# Nanobody substitutions against a Dactylosporangium phosphopantetheine-binding protein

Target sequence: MSVDVERDALREELFAMVSRSTGGALESGESFGVATEFPDTGMTSISYLELIDGLETKYGVVVDLESDGLRLTSIDKVVDFLLEQGVAA

Starting nanobody, numbered sequentially along the chain: QVQLQESGGGLVMTGGSLRLSCAVSGRTDDVLMYAWFRQAPGKEREFVSGMFWLSGKTYSADSVKDRFTISRDKTKNTVYLQMNSLKPEDTAVYYCAADENPGSRSLFDPDGYDYWGQGTQVTVSS

Structure prediction before any mutation:
């Protein structure tokens, strides 16, 4: 089994968080995948901030909106950030 | 809080097929991973196949990956294990398991799963 399993587990958790933050509007599927940019989905600023708060709460990370927020724009970019912060299975 | 009920086990000849079902009920909204494990007499419980619920991405142990397929039916809240080309070494009790936090746990370790069914016996005869 490969390191891809760790990434897939984080992806799954992030899909659940995005669904919750958007009230079910964004779900894993053909129109919303791991590389889909959040701005292209119509995600609101309020939903995005709720997602960021969820990341900080669940993973114990600190997100600096000025430096990090411009880069955390897709599921996989958030996975990369979490792995850089030392979040791992 | 989450209940898992396996069914579909039984006796089958070498080379045969079975489909196991795991009916899921209770507070399932936070479950993100379902997996099948098996335990032969005198052995430890071992990972067979697992599936991430939202994405549908699957993983299987190398010993079964060409023969067993995990799948789901979201409308019935049911997880399946299709077992083809069965061999005597597949004889075991098969367990369904569920995990709410796959990102912080080893997916192949039974200790990483929050909920378990009671198991269904599969016996493959020569």
């Amino acid at each position: 089994m490969s390191v891809d399993v760790e990434r897939d587990a984080l992806r799954e958790e992030l899909f659940a968080m995005v669904s919750r933050s958007t009230g079910g509007a964004l779900e894993s599927g053909e129109s919303f995948g791991v590389a889909t940019e959040f701005p292209d989905t119509g995600m609101t600023s309020i939903s995005y901030l709720e997602l960021i708060d969820g990341l900080e709460t669940k993973y114990g990370v600190v997100v600096d909106l000025e430096s990090d927020g411009l880069r955390l724009t897709s599921i996989d970019k958030v996975v990369d950030f979490l792995l850089e912060q030392g979040v791992a299975a | 809080q989450v209940q898992l009920q396996e069914s579909g086990g039984g006796l089958v000849m070498t080379g045969g097929s079975l489909r196991l079902s795991c009916a899921v009920s209770g507070r399932t909204d936070d479950v993100l991973m379902y997996a099948w494990f098996r335990q032969a007499p005198g052995k430890e419980r071992e990972f067979v196949s697992g599936m991430f619920w939202l994405s549908g991405k699957t993983y299987s142990a190398d010993s079964v990956k060409d023969r067993f397929t995990i799948s789901r039916d979201k409308t019935k809240n049911t997880v399946y294990l299709q077992m083809n080309s069965l061999k005597p070494e597949d004889t075991a009790v098969y367990y369904c398991a569920a995990d709410e936090n796959p990102g912080s746990r080893s997916l192949f370790d039974p200790d990483g799963y929050d909920y378990w069914g009671q198991g269904t016996q599969v016996t493959v005869s020569s």

All structures and binding effects here are model predictions, with nothing measured at the bench.

## Histidine in place of Phe52

The nanobody's Phe52, in CDR2, lay against Asp8, Ala9 and Glu12 on a target helix. With histidine there, the mutant scored far below the starting design. It could not be placed reliably on the target, perhaps because the smaller, more polar ring covered that patch poorly.

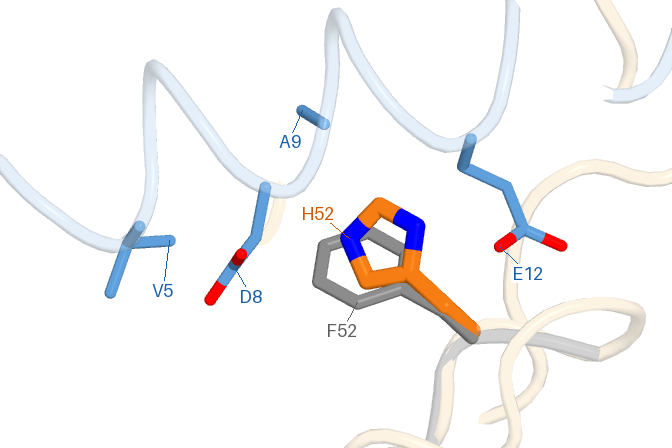
Histidine (orange) in place of Phe52 (gray), overlaid on the parent's pose near target Val5, Asp8, Ala9 and Glu12 (blue). Each close-up shows one of several predicted models, with close polar atoms joined by dashes; the text counts only contacts that most of the models share.

## Alanine in place of Leu54, glutamine in place of Asn101

Leu54 in CDR2 touched target Glu12, Phe15 and Ala16, and its backbone hydrogen-bonded to Glu12. Asn101 in CDR3 hydrogen-bonded to target Lys58. The pair of substitutions was predicted to impair binding. The pose became uncertain, and although lost leucine packing was plausible, neither change was tested alone.

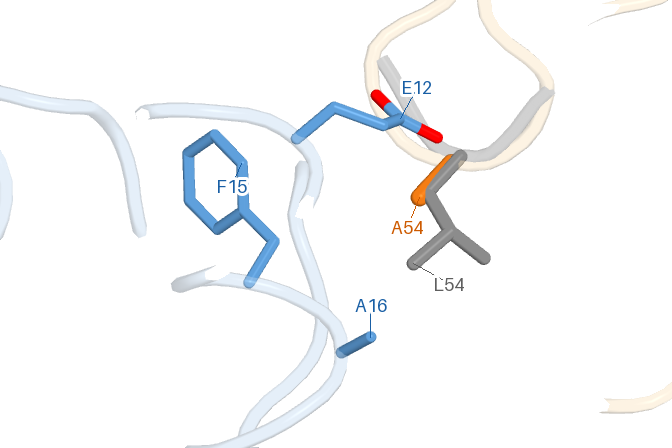
Alanine in place of Leu54, with target Glu12, Phe15 and Ala16.

## Leucine in place of Phe108

Phe108 in CDR3 rested on the target's Met1. The leucine mutant scored level with the parent, which was retained. Leucine made no lasting target contact, suggesting that this interaction was dispensable.

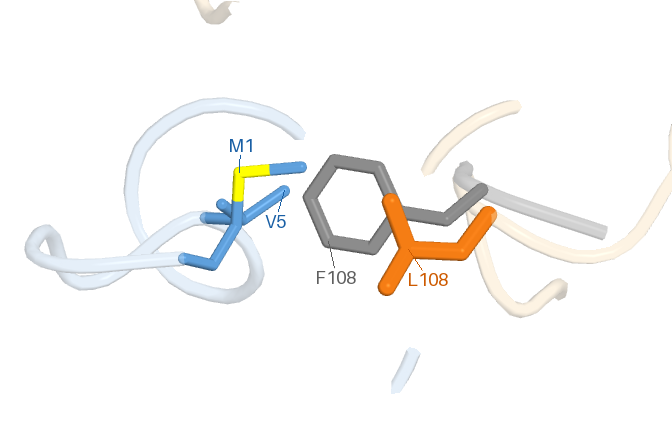
Leucine in place of Phe108, near target Met1 and Val5.

## Glycine in place of Ser55

Ser55 in CDR2 hydrogen-bonded to target Glu12 through both backbone and side chain. Glycine left predicted binding essentially unchanged and was not adopted. The backbone bond survived, so the hydroxyl apparently added little.

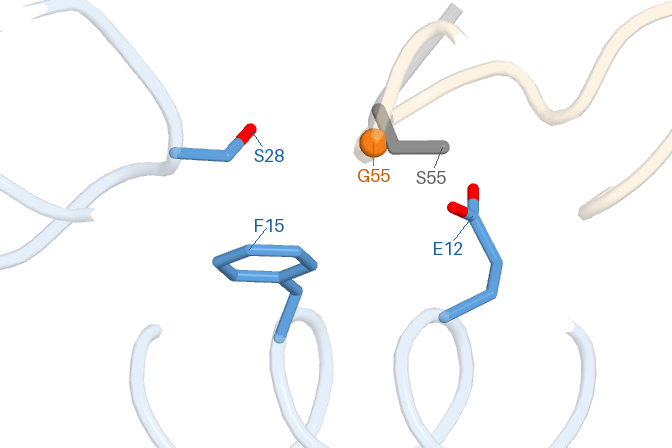
Glycine in place of Ser55, with target Glu12, Phe15 and Ser28.

## Asparagine in place of Leu54

This substitution put an amide where leucine had met target Glu12, Phe15 and Ala16. The mutant was neither superior nor inferior by the score, and the parent stayed. Asparagine gave up Phe15 and Ala16 but added a side-chain hydrogen bond to Glu12, while the nanobody's Ser55 picked up Phe15. These gains may have offset the lost packing.

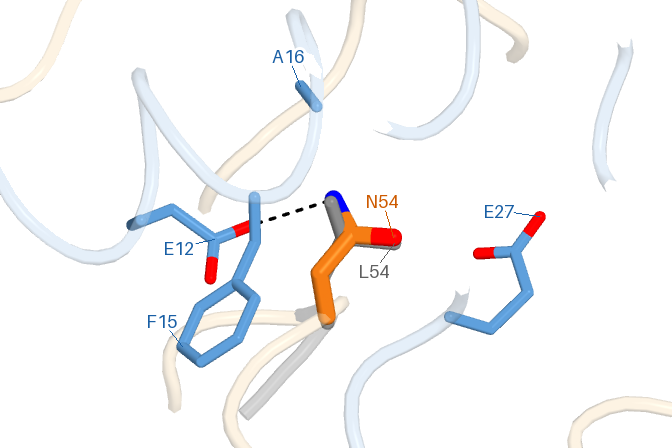
Asparagine in place of Leu54, with target Glu12, Phe15, Ala16 and Glu27.

## Tyrosine in place of Leu32, valine in place of Phe52

Leu32 in CDR1 contacted target Glu12, Glu13 and Ala16, next to the patch under Phe52. The double mutant was a much poorer predicted binder. No dependable pose emerged, and either added bulk at 32 or the missing ring at 52 could have been responsible.

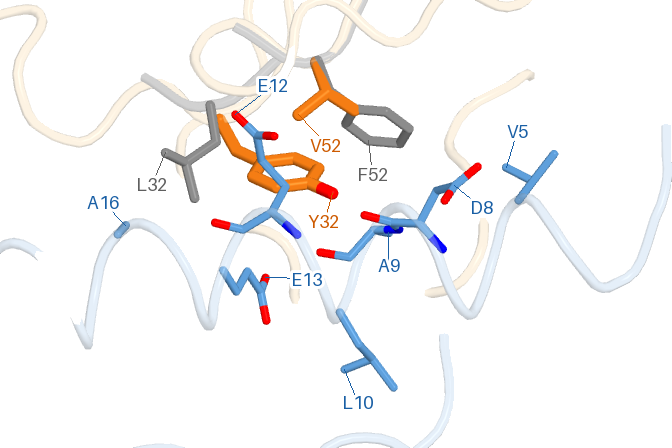
Tyrosine in place of Leu32 and valine in place of Phe52, overlaid on the parent's pose along the target stretch from Val5 to Ala16.

## Methionine in place of Asn101

Asn101's partner had been target Lys58, through a hydrogen bond. Methionine was predicted to improve binding, and this mutant became the parent. The new side chain had no persistent target contact. Elsewhere, the nanobody's Ser55 gained target Phe15, its Lys57 traded a salt bridge with target Asp8 for packing, and its Gly103 lost a backbone bond to target Ala89. These contacts did not clearly explain the gain.

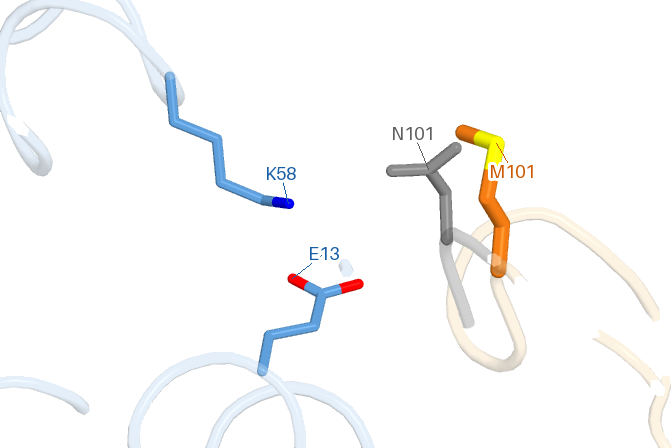
Methionine in place of Asn101, with target Glu13 and Lys58.

## Serine in place of Leu54, glycine in place of Phe108

In the new parent, Leu54 kept its packing and made backbone hydrogen bonds to target Glu12 and Ser28, while Phe108 had no regular target partner. Together, serine and glycine were predicted to destabilize the complex severely. The model found no convincing pose. Lost packing at 54 or a more flexible CDR3 might have contributed.

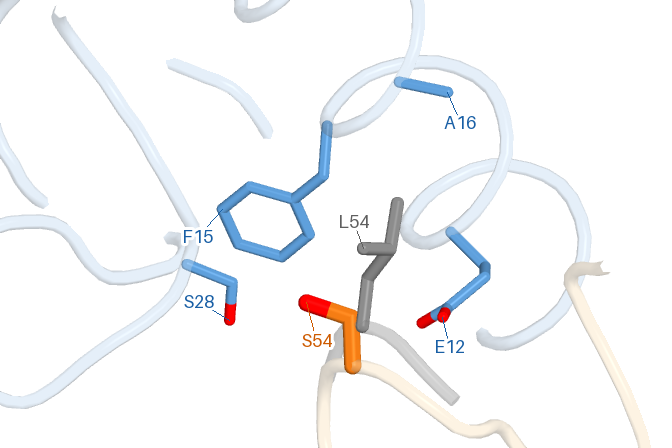
Serine in place of Leu54, with target Glu12, Phe15, Ala16 and Ser28.

## Asparagine in place of Tyr59

Tyr59, at the end of CDR2, leaned on target Val5 and hydrogen-bonded to Asp8. The asparagine mutant scored below the parent. It only grazed Val5 and lost the Asp8 bond, probably for lack of reach.

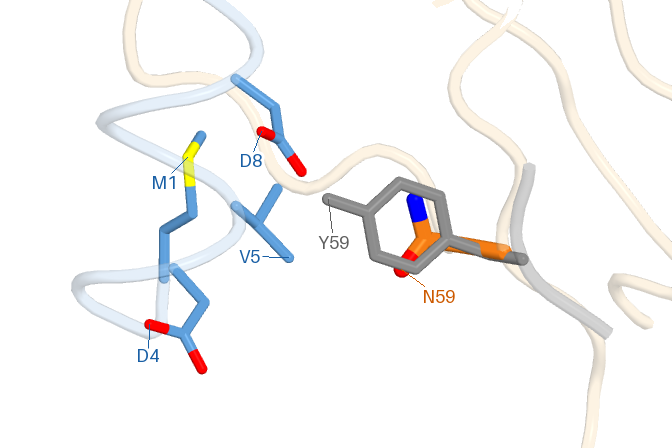
Asparagine in place of Tyr59, with target Met1, Asp4, Val5 and Asp8.

## Leucine in place of Phe52

Leucine offered a nonaromatic hydrophobe where the ring had covered target Asp8, Ala9 and Glu12. This mutant was far inferior by the score. Its placement was unreliable, suggesting that hydrophobicity alone could not replace a flat ring.

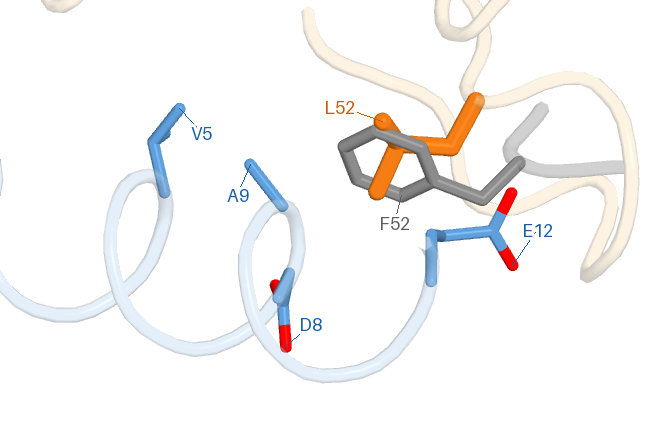
Leucine in place of Phe52, with target Val5, Asp8, Ala9 and Glu12.

## Valine in place of Phe52

Valine now replaced the ring over target Asp8, Ala9 and Glu12 without an accompanying change at 32. It was predicted to impair binding greatly. The pose was again unresolved, probably because the short, branched side chain could not fill the space. Valine alone could therefore have accounted for the earlier double mutant's result.

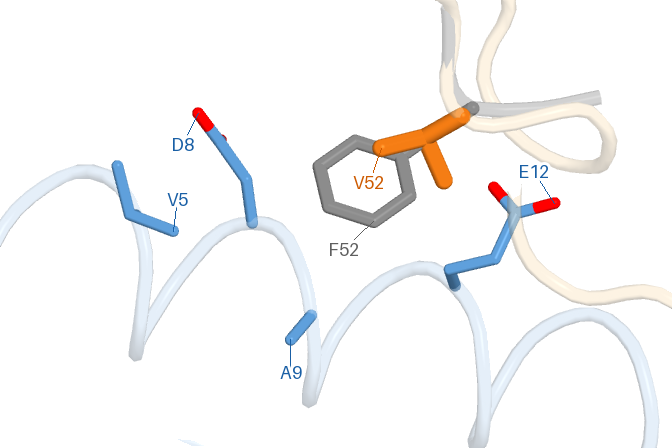
Valine in place of Phe52, overlaid on the parent's pose near target Val5, Asp8, Ala9 and Glu12.

## Phenylalanine in place of Leu32, glutamate in place of Phe108

Leu32 sat against target Glu12 and Glu13, whereas Phe108 had no consistent target contact. The mutant scored far below the parent and lacked a trustworthy pose. Crowding at 32 or a charge at a formerly hydrophobic CDR3 position could explain this, but the two effects were not separated.

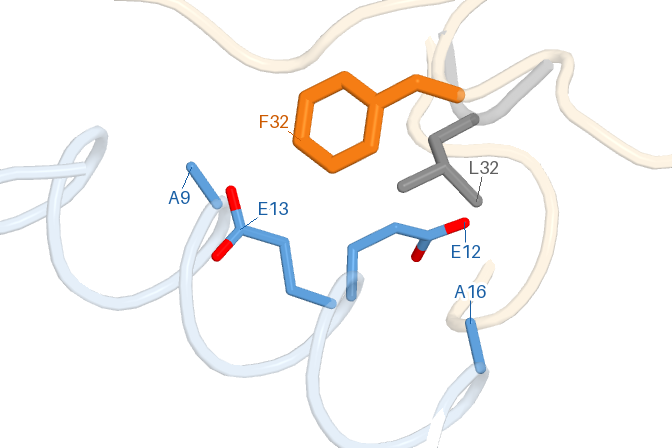
Phenylalanine in place of Leu32, with target Ala9, Glu12, Glu13 and Ala16.

## Phenylalanine in place of Tyr59

This substitution removed only the hydroxyl from a residue that touched target Val5 and hydrogen-bonded to Asp8. The result was a poorer predicted binder. The ring still met Val5, which pointed to the missing Asp8 bond as the cost.

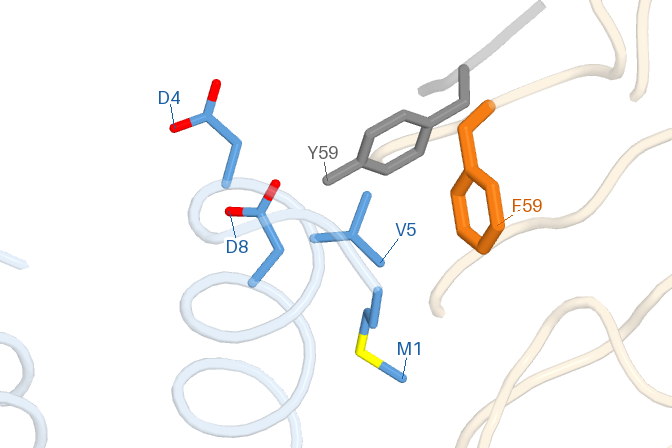
Phenylalanine in place of Tyr59, with target Met1, Asp4, Val5 and Asp8.

## Tyrosine in place of Ser55

Ser55 hydrogen-bonded to target Glu12 and touched Phe15. Tyrosine was predicted to stabilize the complex and was carried forward. It kept the backbone bond to Glu12, spread across target Asp8, Arg11, Phe15 and Val34, and hydrogen-bonded to Arg11. The nanobody's Asp30 also gained a salt bridge to target Arg20. The ring probably filled space that serine and glycine had left empty.

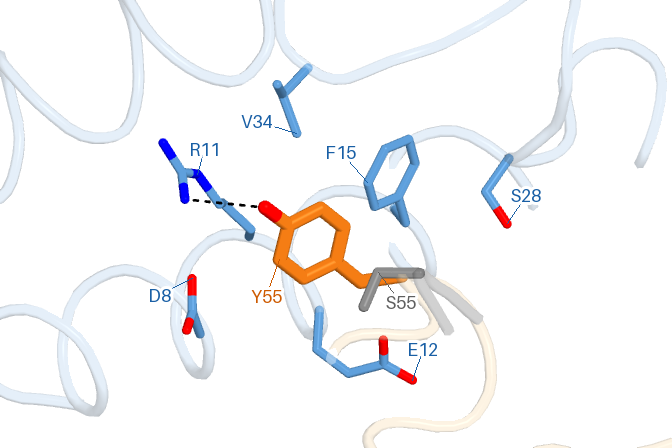
Tyrosine in place of Ser55, with target Asp8, Arg11, Glu12, Phe15, Ser28 and Val34.

## Tyrosine in place of Leu54, alanine in place of Arg105

Leu54 covered target Glu12, Phe15 and Ala16, while Arg105 in CDR3 merely brushed target Met1. This mutant scored above the parent and succeeded it. Tyr54 kept leucine's packing partners and extended to target Ser19, whereas Ala105 had no stable target contact. The neighboring Tyr55 gained Glu12 packing and a backbone bond to target Ser28, and framework Lys74 formed a salt bridge with target Glu27. Wider coverage of the helix was a plausible reason, though neither substitution was isolated.

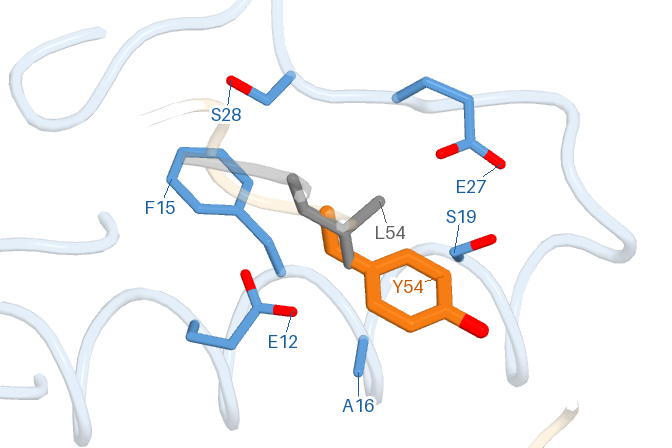
Tyrosine in place of Leu54, with target Glu12, Phe15, Ala16, Ser19, Glu27 and Ser28.

## Tryptophan in place of Phe52, aspartate in place of Tyr59

Phe52 still covered target Asp8, Ala9 and Glu12, and Tyr59 contacted Val5 and Asp8, hydrogen-bonding to the latter. The combination was inferior by the score. Tryptophan reached the same residues, but the pose shifted and aspartate lost hold of the target. The nanobody's Leu107 left Val5, and its Lys57 approached the like-charged target Arg11. Losing Tyr59 fitted the earlier results, although tryptophan's own effect remained unknown.

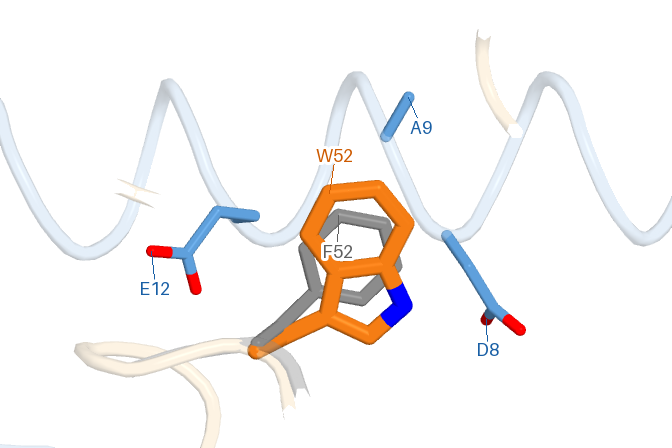
Tryptophan in place of Phe52, with target Asp8, Ala9 and Glu12.

## Histidine in place of Tyr55

Tyr55 spanned target Asp8, Arg11, Glu12, Phe15 and Val34 and hydrogen-bonded to Arg11. Histidine was predicted to destabilize the complex. Its backbone bonds to Glu12 and Ser28 remained, but it lost the Arg11 bond and its packing shrank to Phe15. The smaller ring apparently could not span the site.

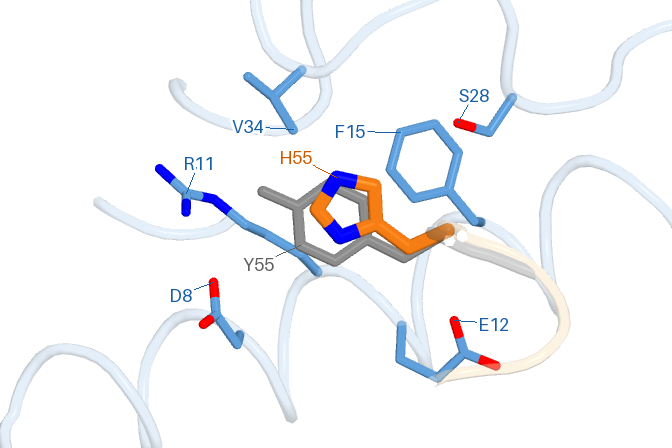
Histidine in place of Tyr55, with target Asp8, Arg11, Glu12, Phe15, Ser28 and Val34.

## Tyrosine in place of Phe52, glutamine in place of Tyr55

These substitutions added a hydroxyl to the ring over target Asp8, Ala9 and Glu12 and removed the ring reaching Arg11 and Val34. The mutant was a far poorer predicted binder. Tyr52 kept the same partners. Gln55 hydrogen-bonded to Glu12 and the Asp8 backbone but lost Arg11, Ser28 and Val34, and the nanobody's Lys57 came close to Arg11. Reduced coverage at 55 probably mattered, though the hydroxyl at 52 may also have hurt.

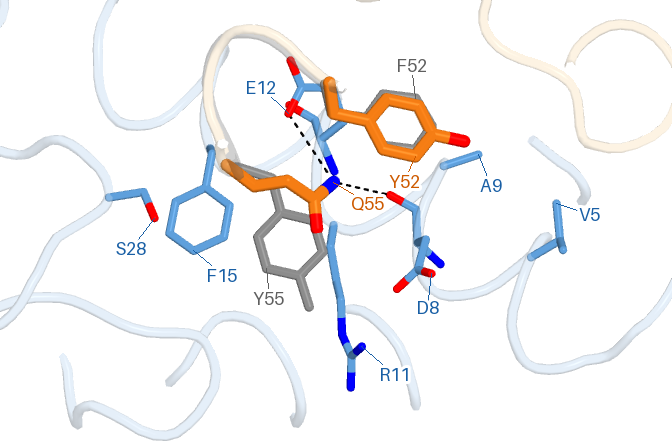
Glutamine in place of Tyr55 and tyrosine in place of Phe52, with target residues including Asp8, Arg11, Glu12 and Phe15.

## The resulting nanobody

Best sequence overall: QVQLQESGGGLVMTGGSLRLSCAVSGRTDDVLMYAWFRQAPGKEREFVSGMFWYYGKTYSADSVKDRFTISRDKTKNTVYLQMNSLKPEDTAVYYCAADEMPGSASLFDPDGYDYWGQGTQVTVSS

This design carried Tyr54, Tyr55, Met101 and Ala105. It scored far above the starting nanobody, and its interface was modelled with confidence.

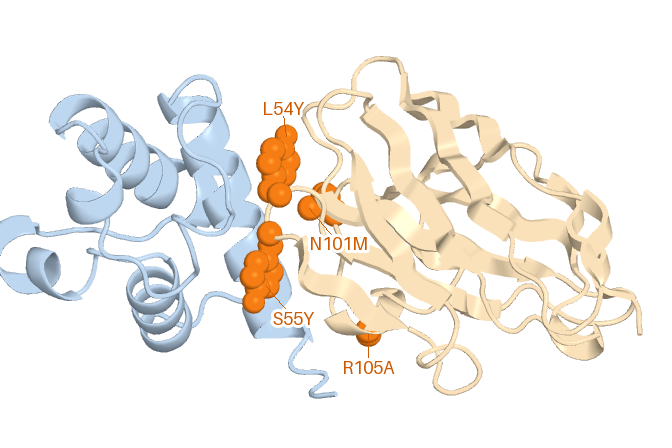
The final complex, with the target pale blue, the nanobody pale orange and the substituted side chains as orange spheres.

## What this target wants from a binder

The predictions favor a CDR2 that covers the target helix from Val5 to Ser19, with backbone hydrogen bonds from positions 53 to 55 anchored on target Glu12. They favor phenylalanine at 52, over Asp8, Ala9 and Glu12. Tyrosine is preferred at 55, to reach Arg11, Phe15 and Val34, and at 59, to cover Val5 and hydrogen-bond to Asp8. Position 54 accepted leucine or asparagine, and tyrosine there belonged to a favorable pair.

Around this core, the modelled nanobody rests Leu32 on Glu12 and Leu107 on Val5, and its Asp30, Lys57 and Lys74 form salt bridges with target Arg20, Asp8 and Glu27, respectively. Methionine is favored over asparagine at 101 for reasons that remain unclear.

The predictions argue against histidine, leucine or valine at 52, shortening Tyr55, and removing the hydroxyl of Tyr59. Aromatics at 32, alanine or serine at 54, and glycine or glutamate at 108 also warrant caution, although they appeared only in double mutants.